Designing a nanobody against Ruminococcus immunity protein 7

The nanobody covers a patch of immunity protein 7 made up of one face of a helix, the strands beside it and a neighboring loop. This surface mixes hydrophobic side chains with acidic and basic ones.

Target sequence: MVELHGWLTICESYGDEDELTDDEHKSIQNNINQIISKQNCGVTLSYKNGVAYLSVLHCSNHRTEEVDEIIGVFCDAAKAANGSYGIIYMRDDEDKEYFSEFQVFVFKHGECSKVRDKMLSPCIPVIEADIYNKNIQKEE

Starting nanobody: EVQLVESGGGLVQPGRSLTLSCAASGFTFDFYTMGWYRQAPGKQRELVAAIENSDPEYADSVKGRFTISRDNAKNSIYLQMNSLRPEDTALYYCAAGDIGKPVEYWGQGTQVTVSS

In silico complex, binder last:
């Protein structure tokens, strides 16, 4: 089973956004709209309190090309609006190396990266497995 | 289709410098650990340098002499090899693996020969 949970806060620049012209703002907005209009992988664009967000909740039985498309949409949006920031958490329980932990995709500063999530108990299957193994060993 | 294409190998004299390049396609380059491996005749392939995100790692034998870098906009990595020695003679391979995973993809290799 593959789960993707993610969001991206869209911000057109992270530096001197007050120095962007109206034309530059429109160009970035048009790029974002084109990225979203061309995808068919379940990424949602929404507005909250005047701020644009991408969000995704994806679940499938197996990893497919759609997973890469979703991550690609977030990466393309982050590069187009380089003040944007966000995270995708992915669980793939068929992954040989990561079947028991989340893979984390980080989007910031116009860049995309992947890091390991070793830290969070409620979201890390490895911690649950450790608790289960300890309880089995201590049952007596 | 995944492709890793090395270039920049050649014959150089000891003490000279050489830069290897690797152009990648067919995968999301930004999310991969990229690296250089080398294999001398009759020896096992060994890691030379790797770069995960922006964090380089080097074999002890090349620390201070070699520098790995990456350019995600060009889907490329580079190996700057300074102060070359005869023992650096090998076929150099570009390699790619998902973060925290073994190498999945190999290039065809580029020959580096350090000889008087």
């Amino acid at each position: 089973m593959v789960e993707l949970h993610g969001w991206l806060t869209i911000c057109e620049s992270y530096g001197d956004e007050d120095e962007l012209t109206d034309d530059e703002h429109k160009s970035i907005q048009n790029n974002i709209n084109q990225i979203i209009s061309k995808q068919n992988c379940g990424v949602t664009l929404s507005y909250k309190n005047g701020v644009a967000y991408l969000s995704v909740l994806h679940c499938s039985n197996h990893r497919t090309e759609e997973v890469d498309e979703i991550i690609g949409v977030f990466c393309d949006a982050a590069k187009a609006a380089n003040g944007s920031y966000g995270i995708i958490y992915m669980r793939d329980d068929e992954d040989k190396e990561y079947f028991s932990e989340f893979q984390v995709f980080v989007f910031k500063h116009g860049e995309c990266s992947k890091v390991r999530d070793k830290m969070l108990s409620p979201c890390i299957p490895v911690i649950e497995a450790d608790i289960y193994n300890k309880n089995i060993q201590k049952e007596e | 289709e995944v492709q890793l294409v090395e270039s920049g190998g050649g014959l150089v004299q000891p003490g000279r410098s050489l830069t290897l390049s690797c152009a990648a396609s067919g995968f999301t380059f930004d999310f991969y650990t990229m690296g250089w491996y080398r294999q001398a005749p009759g020896k096992q392939r060994e890691l030379v340098a790797a770069i995960e995100n922006s964090d380089p790692e080097y074999a002890d034998s090349v620390k201070g002499r070699f520098t790995i870098s990456r350019d995600n906009a060009k889907n490329s990595i580079y190996l700057q090899m300074n102060s070359l020695r005869p023992e650096d003679t090998a076929l150099y391979y570009c390699a790619a693996g998902d973060i925290g995973k073994p190498v999945e993809y190999w290039g065809q290799g580029t020959q580096v020969t350090v000889s008087s």

Numbering runs sequentially along each chain and follows no antibody scheme. The structures and every effect on binding described here come from computation, with no experiment behind them. Each design is built on and compared with the best one so far, called the parent sequence.

1. The first design puts arginine in place of Thr28, a CDR1 residue with no lasting target contact. Looking at this change, the predicted binding verdict is favorable. Arg28 lies against the target's Gly72 and forms a salt bridge with Asp76, which probably outweighs the nearby positive charge of target Lys79. Arg28 is carried forward.

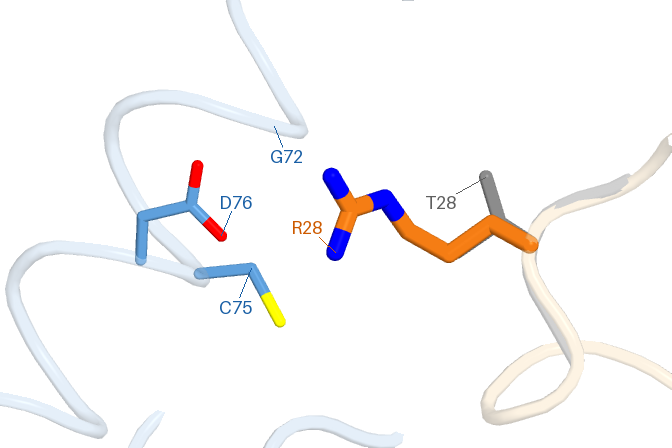
Arginine (orange) in place of Thr28 (gray), with target Gly72, Cys75 and Asp76 in blue. Only one of the repeated predictions is pictured each time, with dashes for its possible hydrogen bonds; the text follows the consensus of the predictions, so the two can differ.

2. Glutamate goes in place of CDR1's Asp30, which pairs with target Lys79 and rests against Cys112. According to the prediction, this variant binds worse than the parent sequence. Glu30 keeps both contacts, but the binder's Lys101 loses touch with target Glu97. The extra methylene may shift how the nanobody sits, and Asp30 stays.

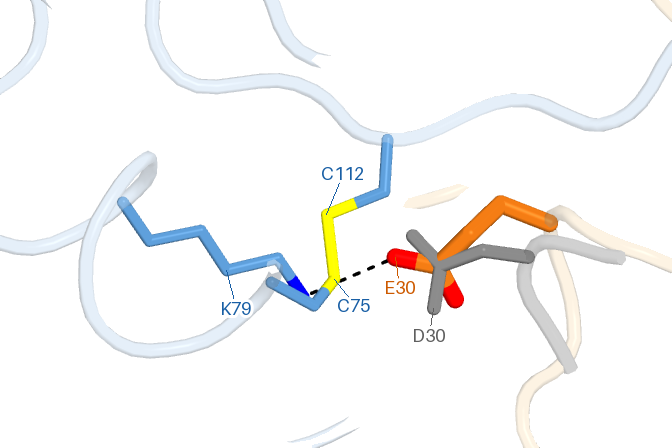
Glutamate in place of Asp30, with target Cys75, Lys79 and Cys112.

3. This design has arginine in place of Asp30, the partner of target Lys79, and alanine in place of CDR3's Pro102, which grazes target Glu97. The computed verdict is strongly destabilizing for binding. The nanobody can no longer be placed reliably on the target. Reversing the charge beside Lys79 is a plausible cause, but losing proline could also loosen CDR3. Neither change is kept.

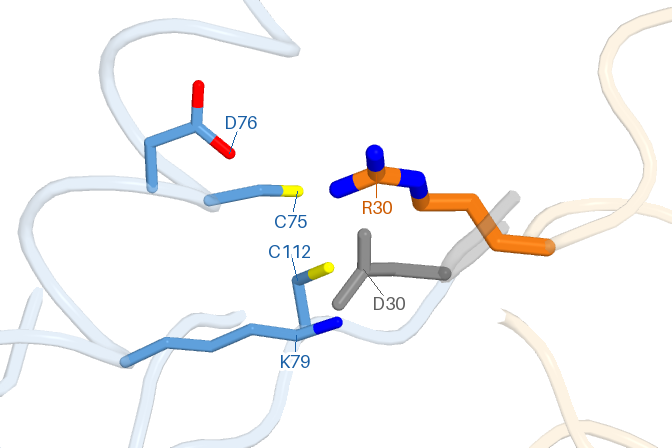
Arginine in place of Asp30, with target Asp76, Lys79 and Cys112.

4. Arginine goes in place of Ser54 in CDR2, and lysine in place of Gly97 in CDR3. Neither old residue engages the target consistently. Once these changes are made, the modelled interaction is strengthened. Arg54 forms a salt bridge with target Glu111, while Lys97 finds no steady partner. The new charge pair is the visible explanation, though the two contributions cannot be separated. Both join the parent sequence.

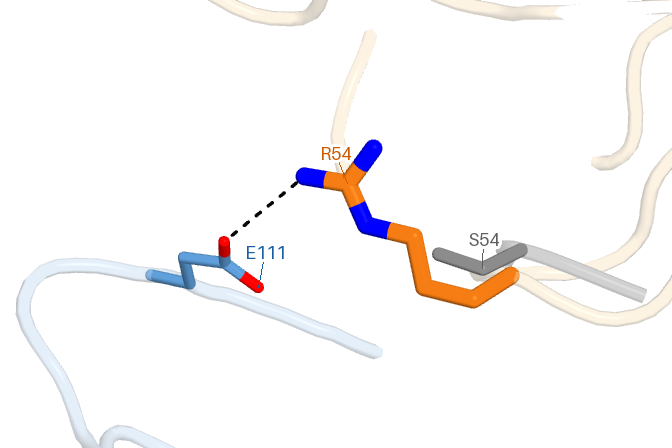
Arginine in place of Ser54, with target Glu111.

5. Phenylalanine goes in place of CDR3's Gly100, which only brushes target Glu97, Tyr98 and Arg116. For this change, the predicted binding verdict is unfavorable. Phe100 contacts target Tyr98, Gln103, Lys114 and Arg116 and makes a backbone hydrogen bond to Tyr98, while the binder's Ile99 loses its own. Added contact need not mean better fit, and the rigid ring may be awkward here. The change is dropped.

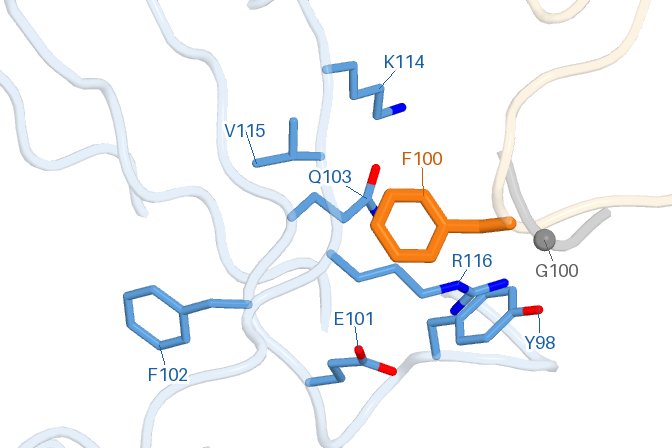
Phenylalanine in place of Gly100, with target Tyr98, Gln103, Lys114 and Arg116.

6. Aspartate goes in place of CDR2's Asn53, which hydrogen-bonds to the backbone of target Lys114. The prediction has this variant binding far worse than the parent sequence. The bond disappears, and Asp53 merely skims target Ser113. The amide probably donates a hydrogen to a backbone carbonyl, which a carboxylate cannot do. Asn53 stays.

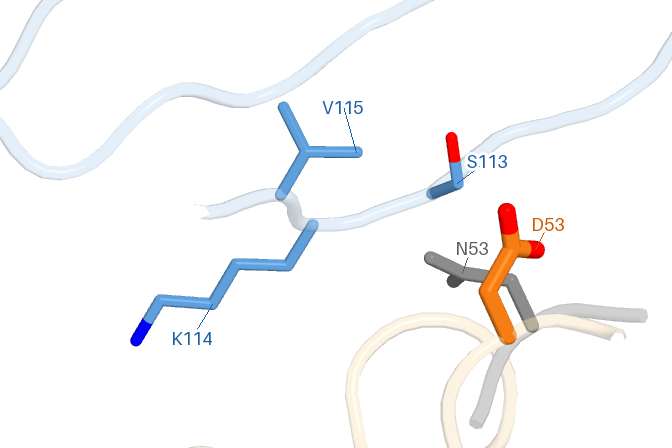
Aspartate in place of Asn53, with target Ser113, Lys114 and Val115.

7. Here tyrosine is in place of Arg28, which contacts Gly72 and pairs with Asp76 on the target helix. The computed verdict is destabilizing for binding. Tyr28 lies against target Asp68 and Gly72 but offers no salt bridge, suggesting that charge matters more here than covering the helix. Arg28 is retained.

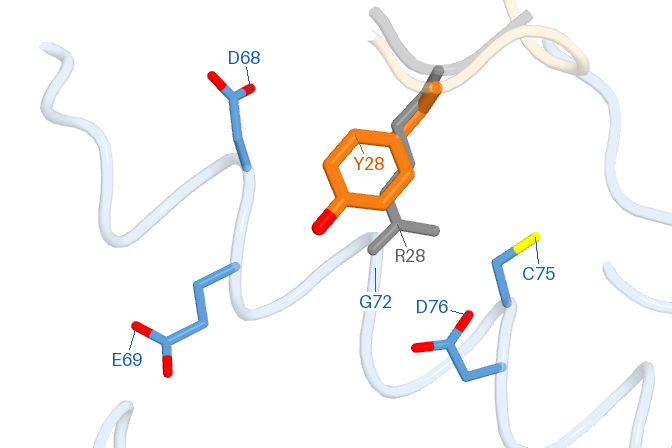
Tyrosine in place of Arg28, with target Asp68, Gly72 and Asp76.

8. Glycine goes in place of Asn53, the hydrogen-bond partner of the target's Lys114 backbone. With this change made, the predicted interaction is undermined. Gly53 has no stable contact with the target. Both replacements at this position lose the same bond, which points to the amide as the useful feature. The parent sequence keeps Asn53.

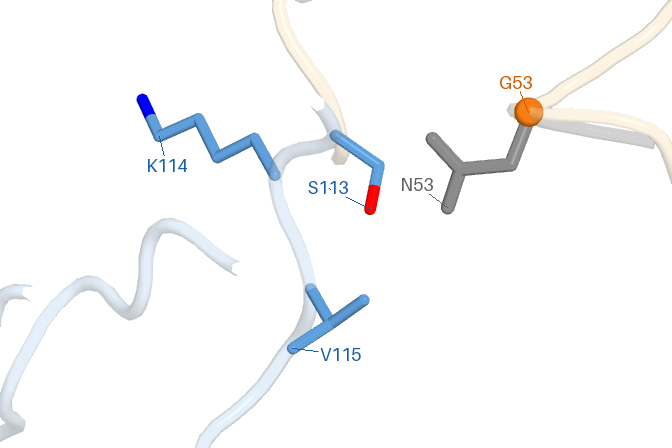
Glycine in place of Asn53, with target Ser113, Lys114 and Val115.

9. Tyrosine goes in place of CDR1's Phe31, which nestles between helix and strands against target Ile71, Cys75, Phe105, Cys112, Ser113 and Lys114. Looking at the added hydroxyl, the modelled binding verdict is unfavorable. Tyr31 keeps these contacts except Cys75. A polar tip is probably poorly accommodated in this largely hydrophobic spot, and Phe31 remains.

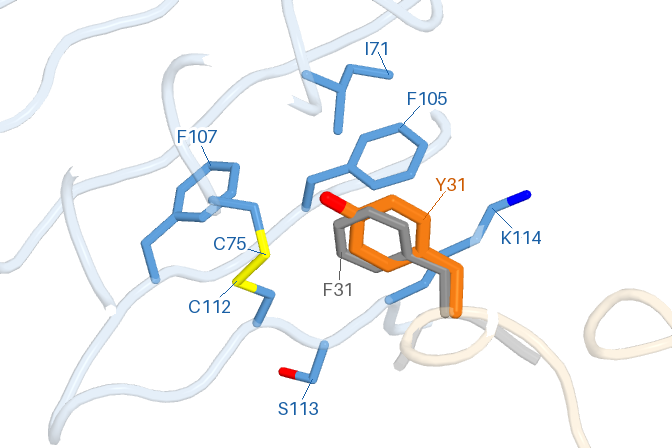
Tyrosine in place of Phe31, with target Ile71, Cys75, Phe105 and Cys112.

10. This design puts phenylalanine in place of CDR3's Lys101, which forms a salt bridge with target Asp95 and lies along Glu97 and Tyr98. According to the prediction, it binds far worse than the parent sequence. No dependable arrangement of the complex emerges. A neutral ring presumably cannot stand in for a flexible cation against this acidic loop. Lys101 stays.

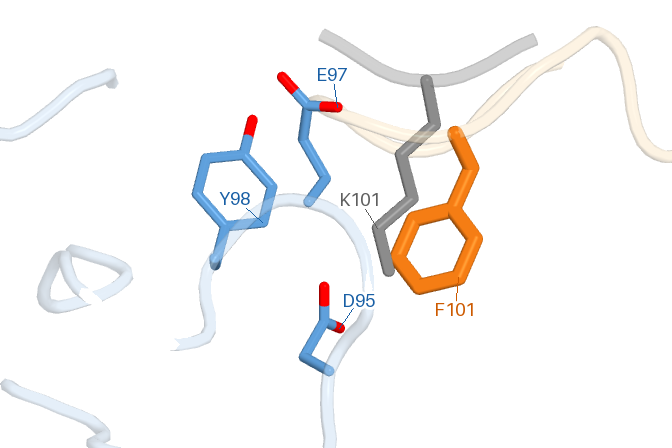
Phenylalanine in place of Lys101, overlaid on the parent's pose, with target Asp95, Glu97 and Tyr98.

11. Phenylalanine goes in place of Arg54, and arginine in place of Lys101. The old residues pair with target Glu111 and Asp95, respectively. The computed verdict on the combination is destabilizing for binding. Phe54 hardly reaches Glu111, which now has the binder's like-charged Asp30 nearby. Arg101 keeps the Asp95 bridge and the Tyr98 contact, but loses Glu97 and approaches the target's positive Arg63. Either change could be responsible, and both are discarded.

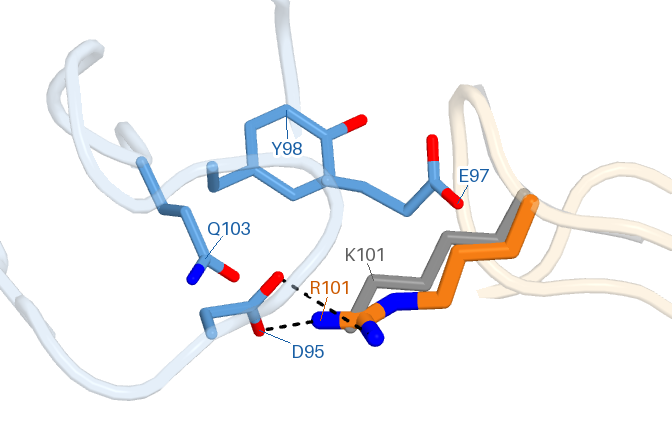
Arginine in place of Lys101, with target Asp95, Glu97 and Tyr98.

12. Glutamate in place of Asp30 returns, now in a parent sequence carrying Arg54 and Lys97, where Asp30 still meets target Lys79 and Cys112. Once it is made, the modelled interaction is weakened. Glu30 holds both contacts, but the binder's Arg28 loses its bridge to target Asp76. In both backgrounds, the longer acid seems to keep its own partners at the expense of another contact. Asp30 is retained.

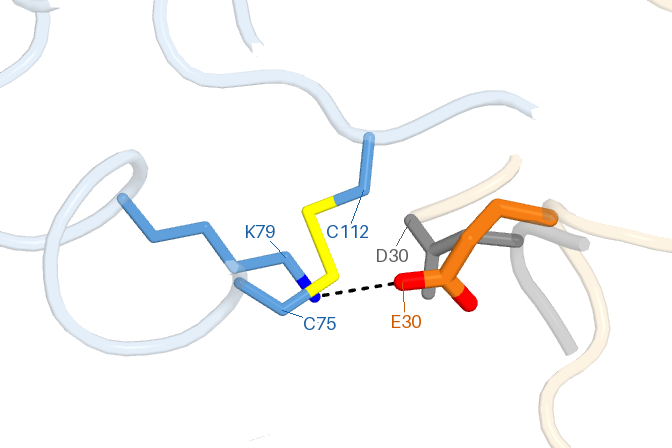
Glutamate in place of Asp30, with target Cys75, Lys79 and Cys112.

13. Isoleucine goes in place of Gly100, which has only glancing contact with target Glu97, Tyr98 and Arg116. For this change, the predicted binding verdict is favorable. Ile100 settles against all three, and the binder's Asp98 now touches and hydrogen-bonds to Tyr98. The binder's Ile99 loses its backbone bond, as it does with Phe100, so that loss alone cannot explain design 5. The smaller, branched side chain probably fits better than a ring. Ile100 is carried forward.

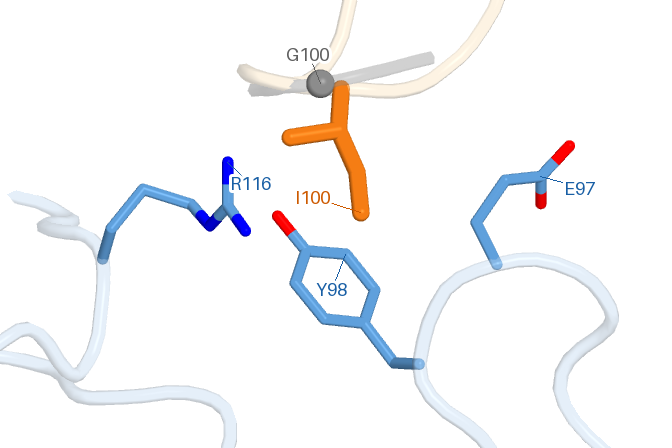
Isoleucine in place of Gly100, with target Glu97, Tyr98 and Arg116.

14. Valine goes in place of Phe31, whose ring sits among target Ile71, Cys75, Phe105 and the adjoining strand. This variant is predicted to bind far worse than the parent sequence. Its position on the target becomes uncertain. Valine is hydrophobic but likely too short to fill the space the ring occupies. Phe31 stays.

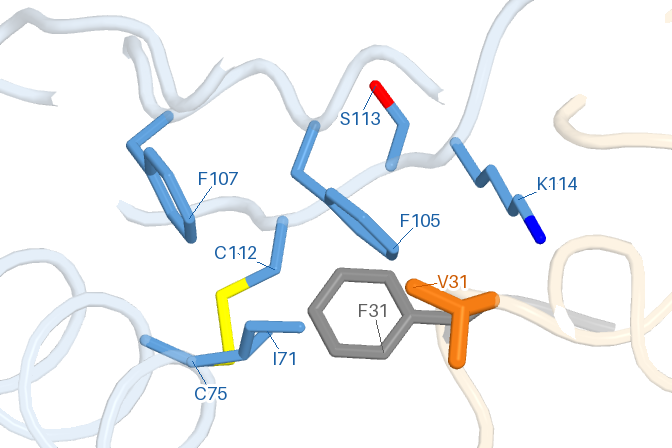
Valine in place of Phe31, overlaid on the parent's pose, with target Ile71, Cys75, Phe105 and Cys112.

15. Valine goes in place of CDR3's Asp98, which forms a salt bridge with target Lys114 and a hydrogen bond with target Tyr98. The computed verdict is strongly destabilizing for binding. The model finds no convincing placement for the nanobody, probably because valine can supply neither polar interaction. Asp98 is kept.

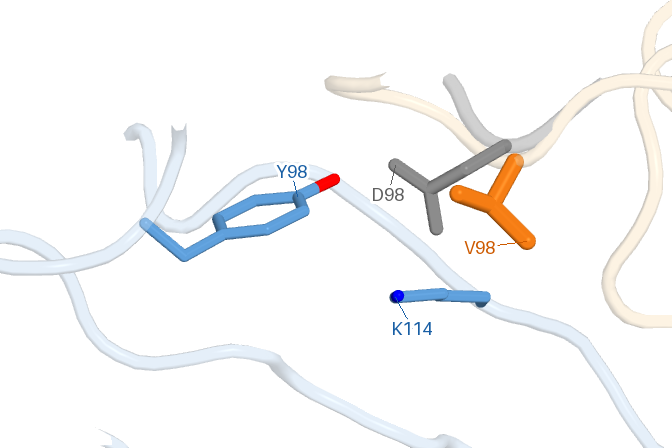
Valine in place of Asp98, overlaid on the parent's pose, with target Tyr98 and Lys114.

The best overall is design 13, which differs from the start by Arg28, Arg54, Lys97 and Ile100. Its interface is modelled with confidence, and it is predicted to bind far better than the starting nanobody.

Final sequence: EVQLVESGGGLVQPGRSLTLSCAASGFRFDFYTMGWYRQAPGKQRELVAAIENRDPEYADSVKGRFTISRDNAKNSIYLQMNSLRPEDTALYYCAAKDIIKPVEYWGQGTQVTVSS

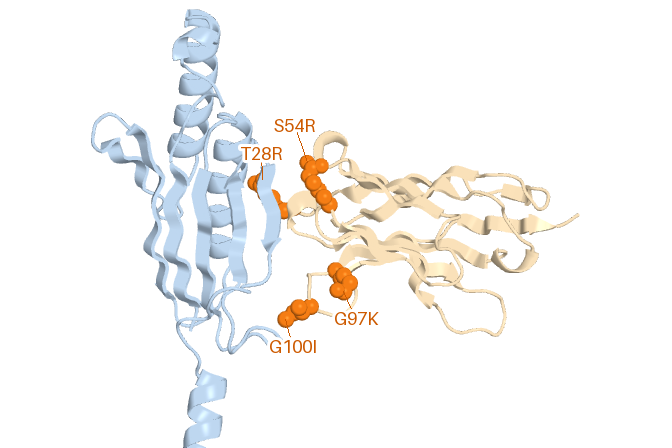
The final complex, with the target pale blue, the nanobody pale orange and the changed side chains as orange spheres.

The predictions favor a binder with a hydrophobic anchor surrounded by matched charges. In CDR1, Phe31 fills the space between helix and strands, while Arg28 and the short acid Asp30 meet target Asp76 and Lys79. In CDR2, the Asn53 amide bonds to the target backbone and Arg54 pairs with target Glu111, although its benefit is seen only alongside Lys97. In CDR3, the favored pattern is an acid at 98 for target Lys114, aliphatic side chains at 99 and 100 near target Arg116, and lysine at 101 for target Asp95.

The same predictions argue against removing those charges, lengthening the acid at 30, replacing the amide at 53, shrinking or hydroxylating the ring at 31, or putting phenylalanine at 100.